A minibinder against an Smr domain-containing protein

A phenylalanine on an acid-rich helix marks this site on the Smr domain-containing protein from a Candidatus Rokubacteria bacterium. The binder is a helical minibinder of 91 residues. All structures and binding outcomes here are predicted by computation, and none is measured.

Target sequence: MSGARIAGRSSGRPDVPVRSVGPELLLLGQTTDEARDRVEQYLDDAFLAGLASVRLVHGKGTGALRRAVRDLLACHPLVESFRDGEPSEGGTGATVAALKVG

Starting binder: SDEELREEMQRYYENAKDIYEDYKDKLKSEEVKKLMEELIDYLKNIEIEEAKEVLEKLIADEEVREVLPNQVVIFFEYMRNRIEAYIRAAQ

Co-folded model of the target and the binder:
Amino acid sequence: MSGARIAGRSSGRPDVPVRSVGPELLLLGQTTDEARDRVEQYLDDAFLAGLASVRLVHGKGTGALRRAVRDLLACHPLVESFRDGEPSEGGTGATVAALKVG
Amino acid sequence: SDEELREEMQRYYENAKDIYEDYKDKLKSEEVKKLMEELIDYLKNIEIEEAKEVLEKLIADEEVREVLPNQVVIFFEYMRNRIEAYIRAAQ
């Protein structure tokens, strides 16, 4: 927290900035088209927020969602690299993407 | 495709608005503020050649490089490169 909470500014909560974005995106149950759209927007937001890495949770399923996500990451200019999640990160049901740093 | 272009420019429009709202009070140059406002309008209207020209000016601007975080400047370069690819695909 920087910027004191001022009684007269309720909309200025420190934990809801314009680019507030979490370190993971949950994609379970989505079509590949829905997932691509969400991942594109999320990567923009995460990159602008300065996150060094993100975790994309797509599940194992048939592998179609995992493949769609990883195909998108492979050619994405803001993505440095990506890998499967470690067991604590969701294993093959999640992909961890390292973002380029400024 | 035209649908992909529209979707991508809509994302860029929203991102440019958010960037400007975050930083407009820290920018002092009226020229830079005008360039940001022009960028937002060109992205909204999918005037991609004009958007590319404005992005090139923003990327080169000293105040932009001093005041905006590096990831924002890199994001401008990312948009400029993506727009260039669409322009070349249409030729």

The phenylalanine is the target's Phe47, which shares its helix with Asp37, Glu40, Gln41, Asp44, Asp45 and Leu48. Nearby loops contribute Arg19, Gly50, His76, Pro77, Leu78 and Gly102. The binder meets them with helix 1 (positions 7 to 23 here) and helix 5 (positions 70 to 78). Each mutant is built on the best design so far and compared with it.

Engineered into the starting design, V72I and F75Y are predicted to preserve binding. In helix 5, Tyr75 keeps the phenylalanine's contacts with the target's Asp44, Phe47, Leu48 and Leu78, and its hydroxyl adds a hydrogen bond to Asp44. Position 72 only grazes the target's Leu48 either way, while the binder's Gln71 stops resting against it. The new bond brings no net gain here, and neither replacement is kept.

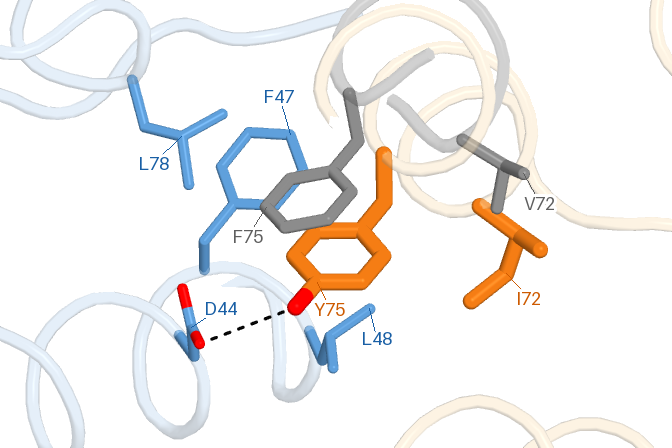
F75Y and V72I beside the target's Asp44, Phe47, Leu48 and Leu78, with old side chains gray, new ones orange and target residues blue. In every panel, a dashed line is a polar contact in that particular model; some don't hold up in repeat predictions, and the text doesn't count them.

The predicted binding outcome for R11D with I74T is a large loss. The binder's Arg11 had formed salt bridges with the target's Glu40 and Asp44, and Ile74 had lain against the target's Phe47 and Gly102. The mutant cannot be placed reliably, so its contacts are unknown. An aspartate facing acids would plausibly be repelled, and threonine offers less nonpolar surface than isoleucine.

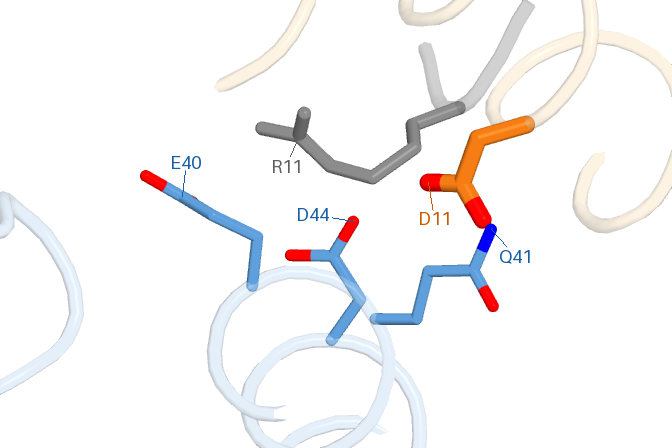
R11D with the target's Glu40, Gln41 and Asp44.

Under Y23Q and Q71M, interaction with the target is expected to be strongly disfavoured. The binder's Gln71 had touched the target's Phe47 and Leu48 and hydrogen-bonded to the Leu48 backbone. Methionine cannot make that bond and lies against Phe47 and Gly50 instead. The binder shifts, and the target's Arg19 trades the binder's Asp22 for Asn15 and Asp18. Position 23 has no lasting target contact, though losing its ring might disturb the binder itself.

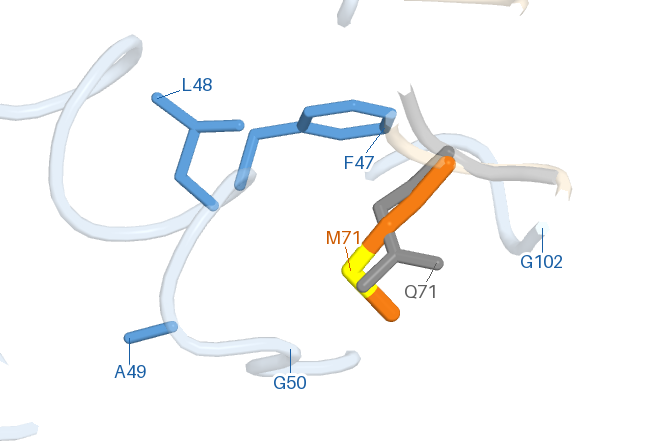
Q71M with the target's Phe47, Leu48, Gly50 and Gly102.

When you put D18N and N70K into the binder, predicted affinity rises. Asp18 had no stable partner, whereas Asn18 rests against the target's Arg19 and hydrogen-bonds to it. In helix 5, Lys70 only brushes the target's Gly102, which Asn70 had contacted more fully, and the binder settles in a new position. Both replacements also make the binder less negative, which may suit this acidic site. Both are carried forward.

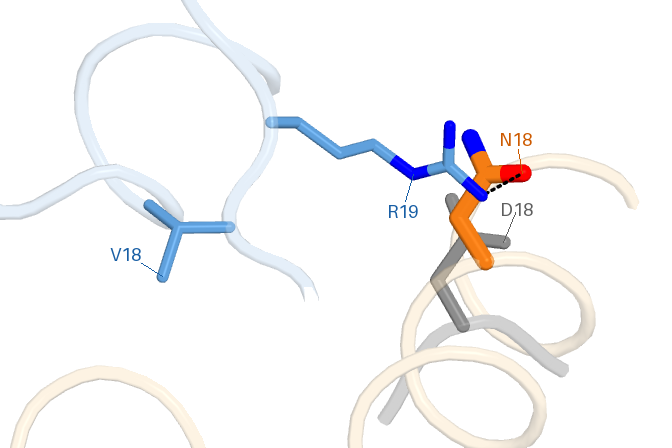
D18N with the target's Val18 and Arg19.

After E7K and F75Y, the binder is predicted to hold the target more tightly than the best design so far does. Its Glu7 had sat close to the like charge of the target's Asp37, and Lys7 turns that encounter into a salt bridge. Tyr75 again adds a hydrogen bond to the target's Asp44, and the binder moves. Since F75Y brought no gain earlier, the charge reversal is the likelier cause, although the background differs too. Both are kept.

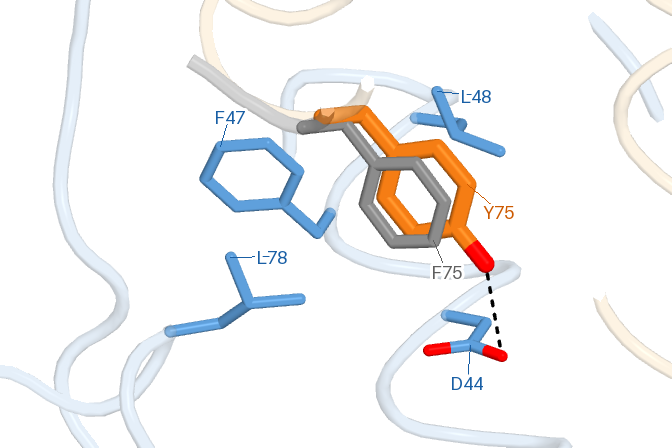
F75Y with the target's Asp44, Phe47, Leu48 and Leu78.

Engineered into the best design so far, R11I and Y75W loosen predicted binding greatly. Ile11 touches the target's Gln41 and Asp44 but cannot replace the arginine's salt bridges. Trp75 still hydrogen-bonds to Asp44 and meets Phe47 and Leu48, yet loses the target's Leu78. The binder's Asn15 and Gln71 also lose their hydrogen bonds, to Asp44 and the Leu48 backbone respectively. Both the missing charge and the bulkier ring could contribute.

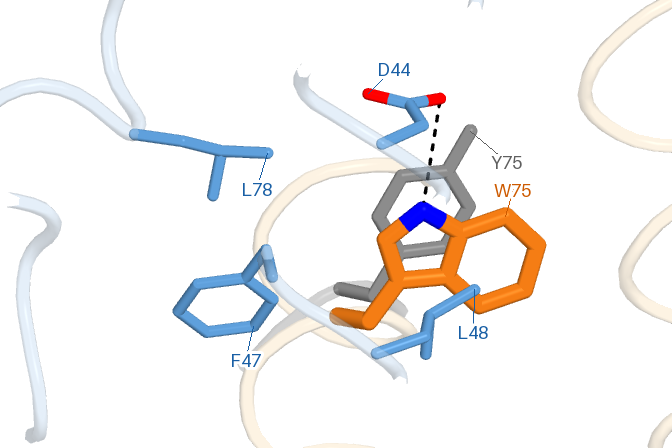
Y75W with the target's Asp44, Phe47, Leu48 and Leu78.

For N15K with P69S, the computed binding outcome is a gain. The binder's Asn15 had hydrogen-bonded to the target's Asp44 and touched Leu48. The longer Lys15 forms a salt bridge with Asp45, hydrogen-bonds to Gln41 and lies along Asp44 and Leu48. The binder's Arg11 also nestles against Asp44, while Gln71 lets go of Leu48. Loop position 69 makes no lasting target contact, so the lysine is the more obvious explanation. Both are carried forward.

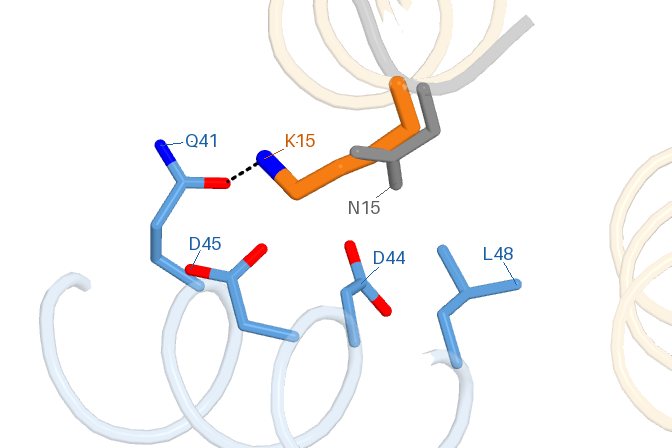
N15K with the target's Gln41, Asp44, Asp45 and Leu48.

With D22W and Q71V, the modelled interaction is strongly disfavoured. The binder's Asp22 had formed a salt bridge with the target's Arg19. Trp22 instead reaches the target's Val16, Pro17 and the backbone of Asp15. Val71 keeps the target's Phe47 but exchanges Gly50 for Leu48. The binder shifts and its Asn18 no longer rests on Arg19, so the new nonpolar contacts apparently fail to make up for what is lost.

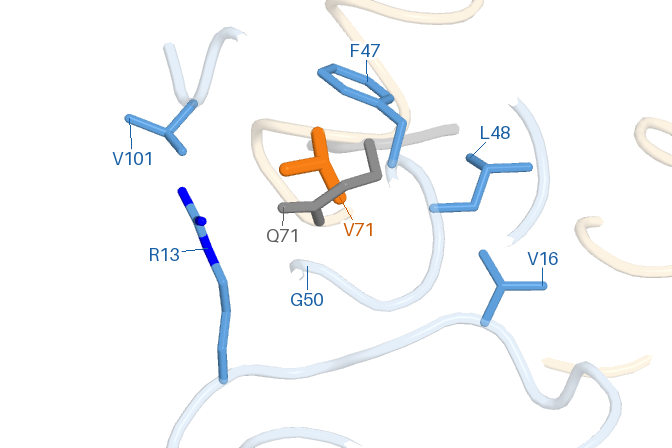
Q71V with target residues including Phe47, Leu48 and Gly50.

Put N18Y and Y75R into the binder, and predicted affinity falls steeply. No dependable placement emerges, so only the old contacts are known: the binder's Asn18 with the target's Arg19, and Tyr75 with the target's Asp44, Phe47, Leu48 and Leu78. Arginine might seem suited to Asp44, but it would probably bring charge into a largely nonpolar patch.

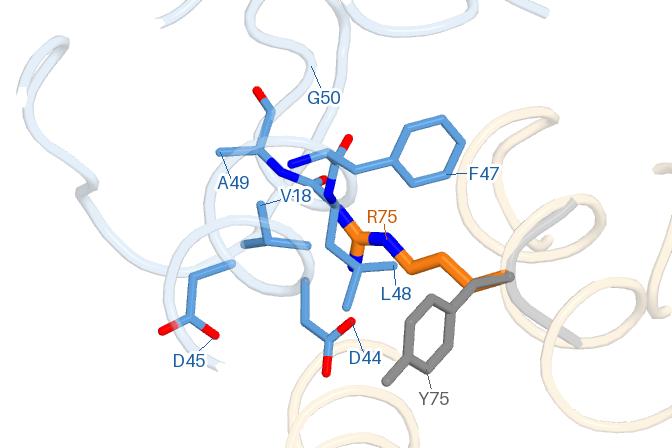
Y75R laid onto the earlier design's pose, with target residues including Asp44, Phe47 and Leu48.

After K15L and N18W, the binder's expected hold is far looser. Leu15 touches the target's Arg19, Asp44 and Leu48 but gives up the lysine's bonds to Asp45 and Gln41. Trp18 leans on Arg19 without the asparagine's hydrogen bond, and the binder's Asp22 loses its salt bridge there. Nonpolar bulk seems a poor substitute for polar pairing along this part of helix 1.

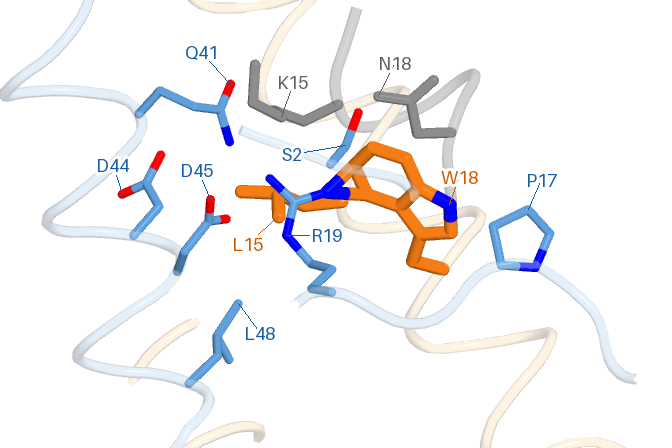
K15L and N18W with target residues including Arg19, Gln41, Asp44, Asp45 and Leu48.

Introduced together, D22Y and Y23R are predicted to loosen binding sharply. Tyr22 gives up the salt bridge to the target's Arg19 and finds no steady partner, while Arg23, like the tyrosine before it, has none. The binder moves and its Asn18 stops resting against Arg19. As with D22W, removing the acid coincides with a poorer grip on that arginine.

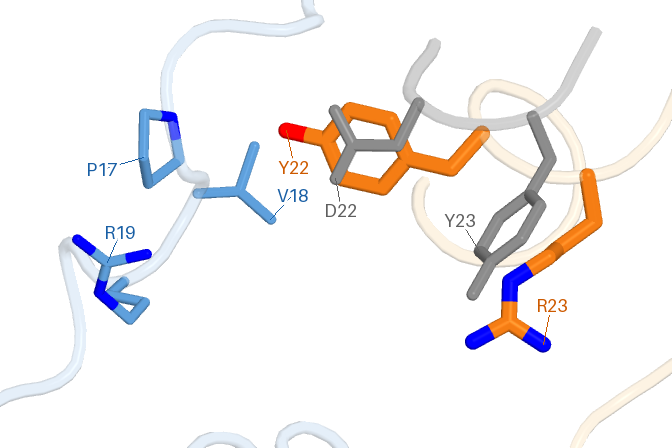
D22Y and Y23R with the target's Pro17, Val18 and Arg19.

The modelled outcome for R11Q with K15V is a large loss of binding. Gln11 touches the target's Gln41 and hydrogen-bonds to Asp44, and Val15 reaches only Leu48. Both positive charges are gone, along with their salt bridges to Glu40, Asp44 and Asp45, and the binder's Ile19 slips off Leu48. A neutral hydrogen bond appears insufficient against so acidic a helix.

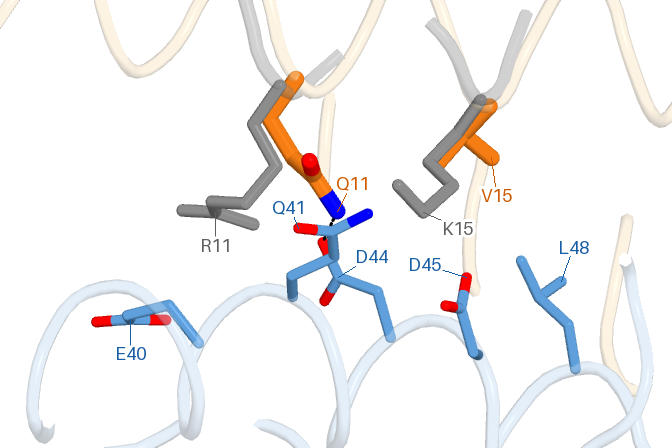
R11Q and K15V with the target's Glu40, Gln41, Asp44, Asp45 and Leu48.

Under E21D and Y78R, binding is computed to be heavily disfavoured. The binder's Glu21 forms a salt bridge with the target's Arg19 in the best design so far, but the shorter Asp21 hardly reaches it. The binder's Tyr78 had covered the target's His76, Pro77 and Leu78. Arg78 keeps Leu78 and bonds to the Pro77 backbone, but approaches the like charge of the target's Lys100. The binder's Lys70 and Tyr75 also lose contact with Gly102 and Leu78, respectively.

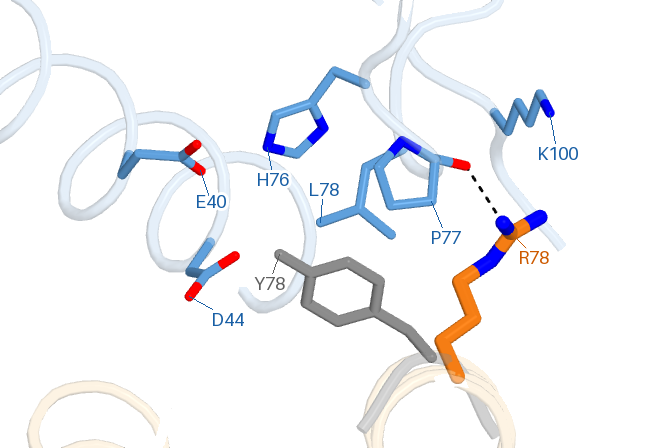
Y78R with target residues including His76, Pro77, Leu78 and Lys100.

When K7Y and Y78L go into the binder, predicted affinity drops a long way. Tyr7 offers the target's Asp37 a hydrogen bond in place of a salt bridge. The binder's new Leu78 retains the target's Pro77 and Leu78 but misses His76, suggesting that it covers this loop less well than a ring. The binder shifts, easing Arg11 off the target's Asp44 and Lys15 off Leu48.

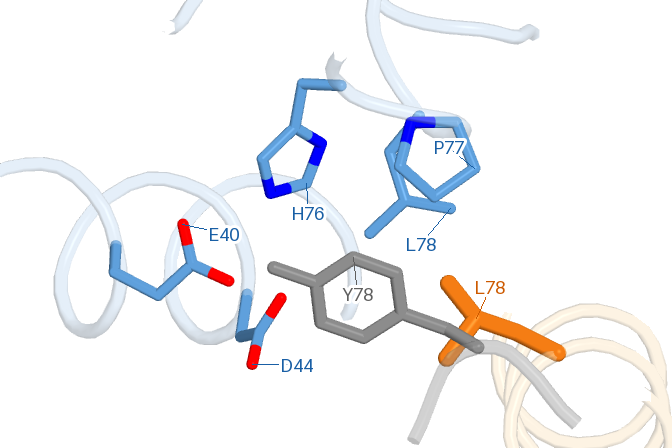
Y78L with target residues including His76, Pro77 and Leu78.

After I19Y and Y23L, the binder is expected to hold on more loosely. Its Ile19 had rested against the target's Leu48, whereas Tyr19 finds no lasting contact, and position 23 again has none. The binder's Gln71 trades the target's Gly50 for a hydrogen bond to the Gly102 backbone. The compact isoleucine probably fits beside Leu48 better than the ring does.

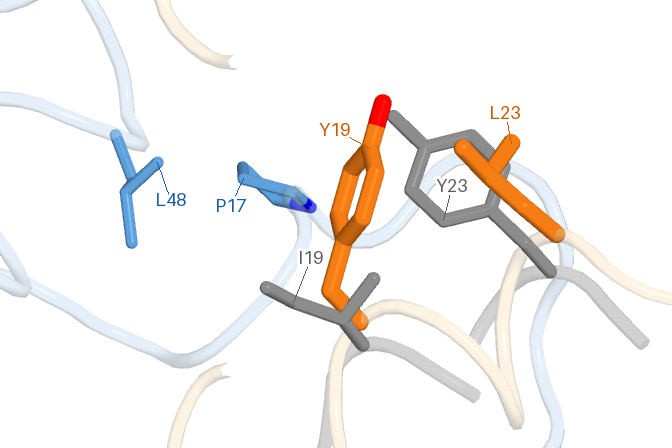
I19Y and Y23L with the target's Pro17 and Leu48.

Engineered into the best design so far, E14R and Y75F weaken predicted binding. The binder's position 14 only skims the target's Gln41 with either side chain, so the added positive charge finds no partner. Phe75 keeps the ring contacts but loses the hydrogen bond to the target's Asp44. That hints at some value for the hydroxyl in this background, although E14R may share the blame.

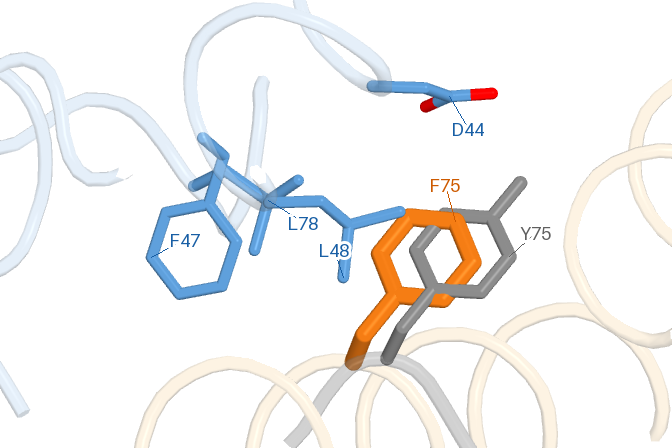
Y75F with the target's Asp44, Phe47, Leu48 and Leu78.

The predicted outcome for E14R with Y78E is a large loss. Arg14 again merely skims the target's Gln41. Glu78 forms a salt bridge with the target's Lys100 and still touches Leu78, but leaves His76 and Pro77. The binder's Lys70 loses the target's Gly102, while Gln71 regains Leu48. The salt bridge apparently does not repay the loss of the ring.

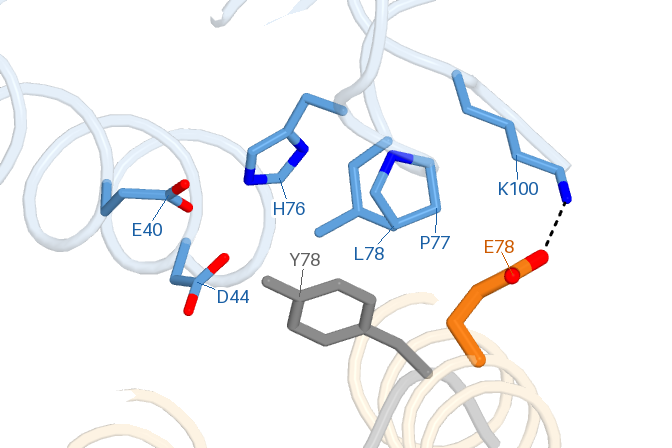
Y78E with target residues including His76, Pro77, Leu78 and Lys100.

With E21L and Y78D, interaction is predicted to be disfavoured. Leu21 cannot pair with the target's Arg19 and scarcely meets it. Asp78 bridges to the target's Lys100 but abandons His76, Pro77 and Leu78, and the binder's Arg11 and Lys15 ease off Asp44 and Leu48. The contacts do not explain why this loss is milder than the one with Y78E.

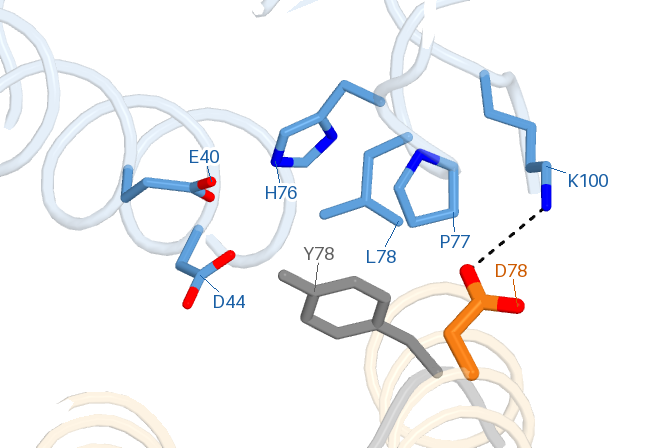
Y78D with target residues including His76, Pro77, Leu78 and Lys100.

The best design overall carries E7K, N15K, D18N, P69S, N70K and F75Y. It is predicted to bind far better than the start, with a confidently modelled interface.

Final binder: SDEELRKEMQRYYEKAKNIYEDYKDKLKSEEVKKLMEELIDYLKNIEIEEAKEVLEKLIADEEVREVLSKQVVIYFEYMRNRIEAYIRAAQ

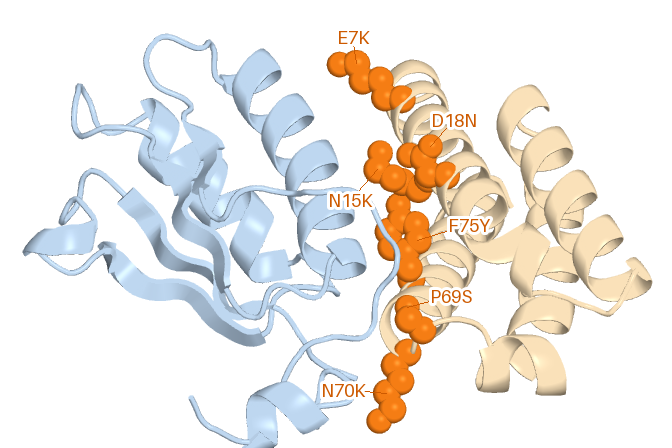
The final complex, with the target pale blue, the binder pale orange and side chains that differ from the start as orange spheres.

Because the replacements come in pairs, the preference at any single position is an inference. The predictions favor long, positive side chains along binder helix 1: Lys7 for the target's Asp37, Arg11 for Glu40 and Asp44, and Lys15 for Asp45 and Gln41. Further along, they favor a compact Ile19 against the target's Leu48, with Asn18, Glu21 and Asp22 as polar and acidic partners for the target's Arg19.

On binder helix 5, they favor Tyr75, whose ring meets the target's Phe47, Leu48 and Leu78 while its hydroxyl reaches Asp44, and Tyr78 over the target's His76, Pro77 and Leu78. The binder's Gln71 and Ile74 complete the cover of Phe47. The predictions argue against removing the positive charges that face the acidic helix, putting bulky rings at binder positions 18, 19 or 22, and exchanging either helix 5 tyrosine for a charged residue, even when that creates a new salt bridge.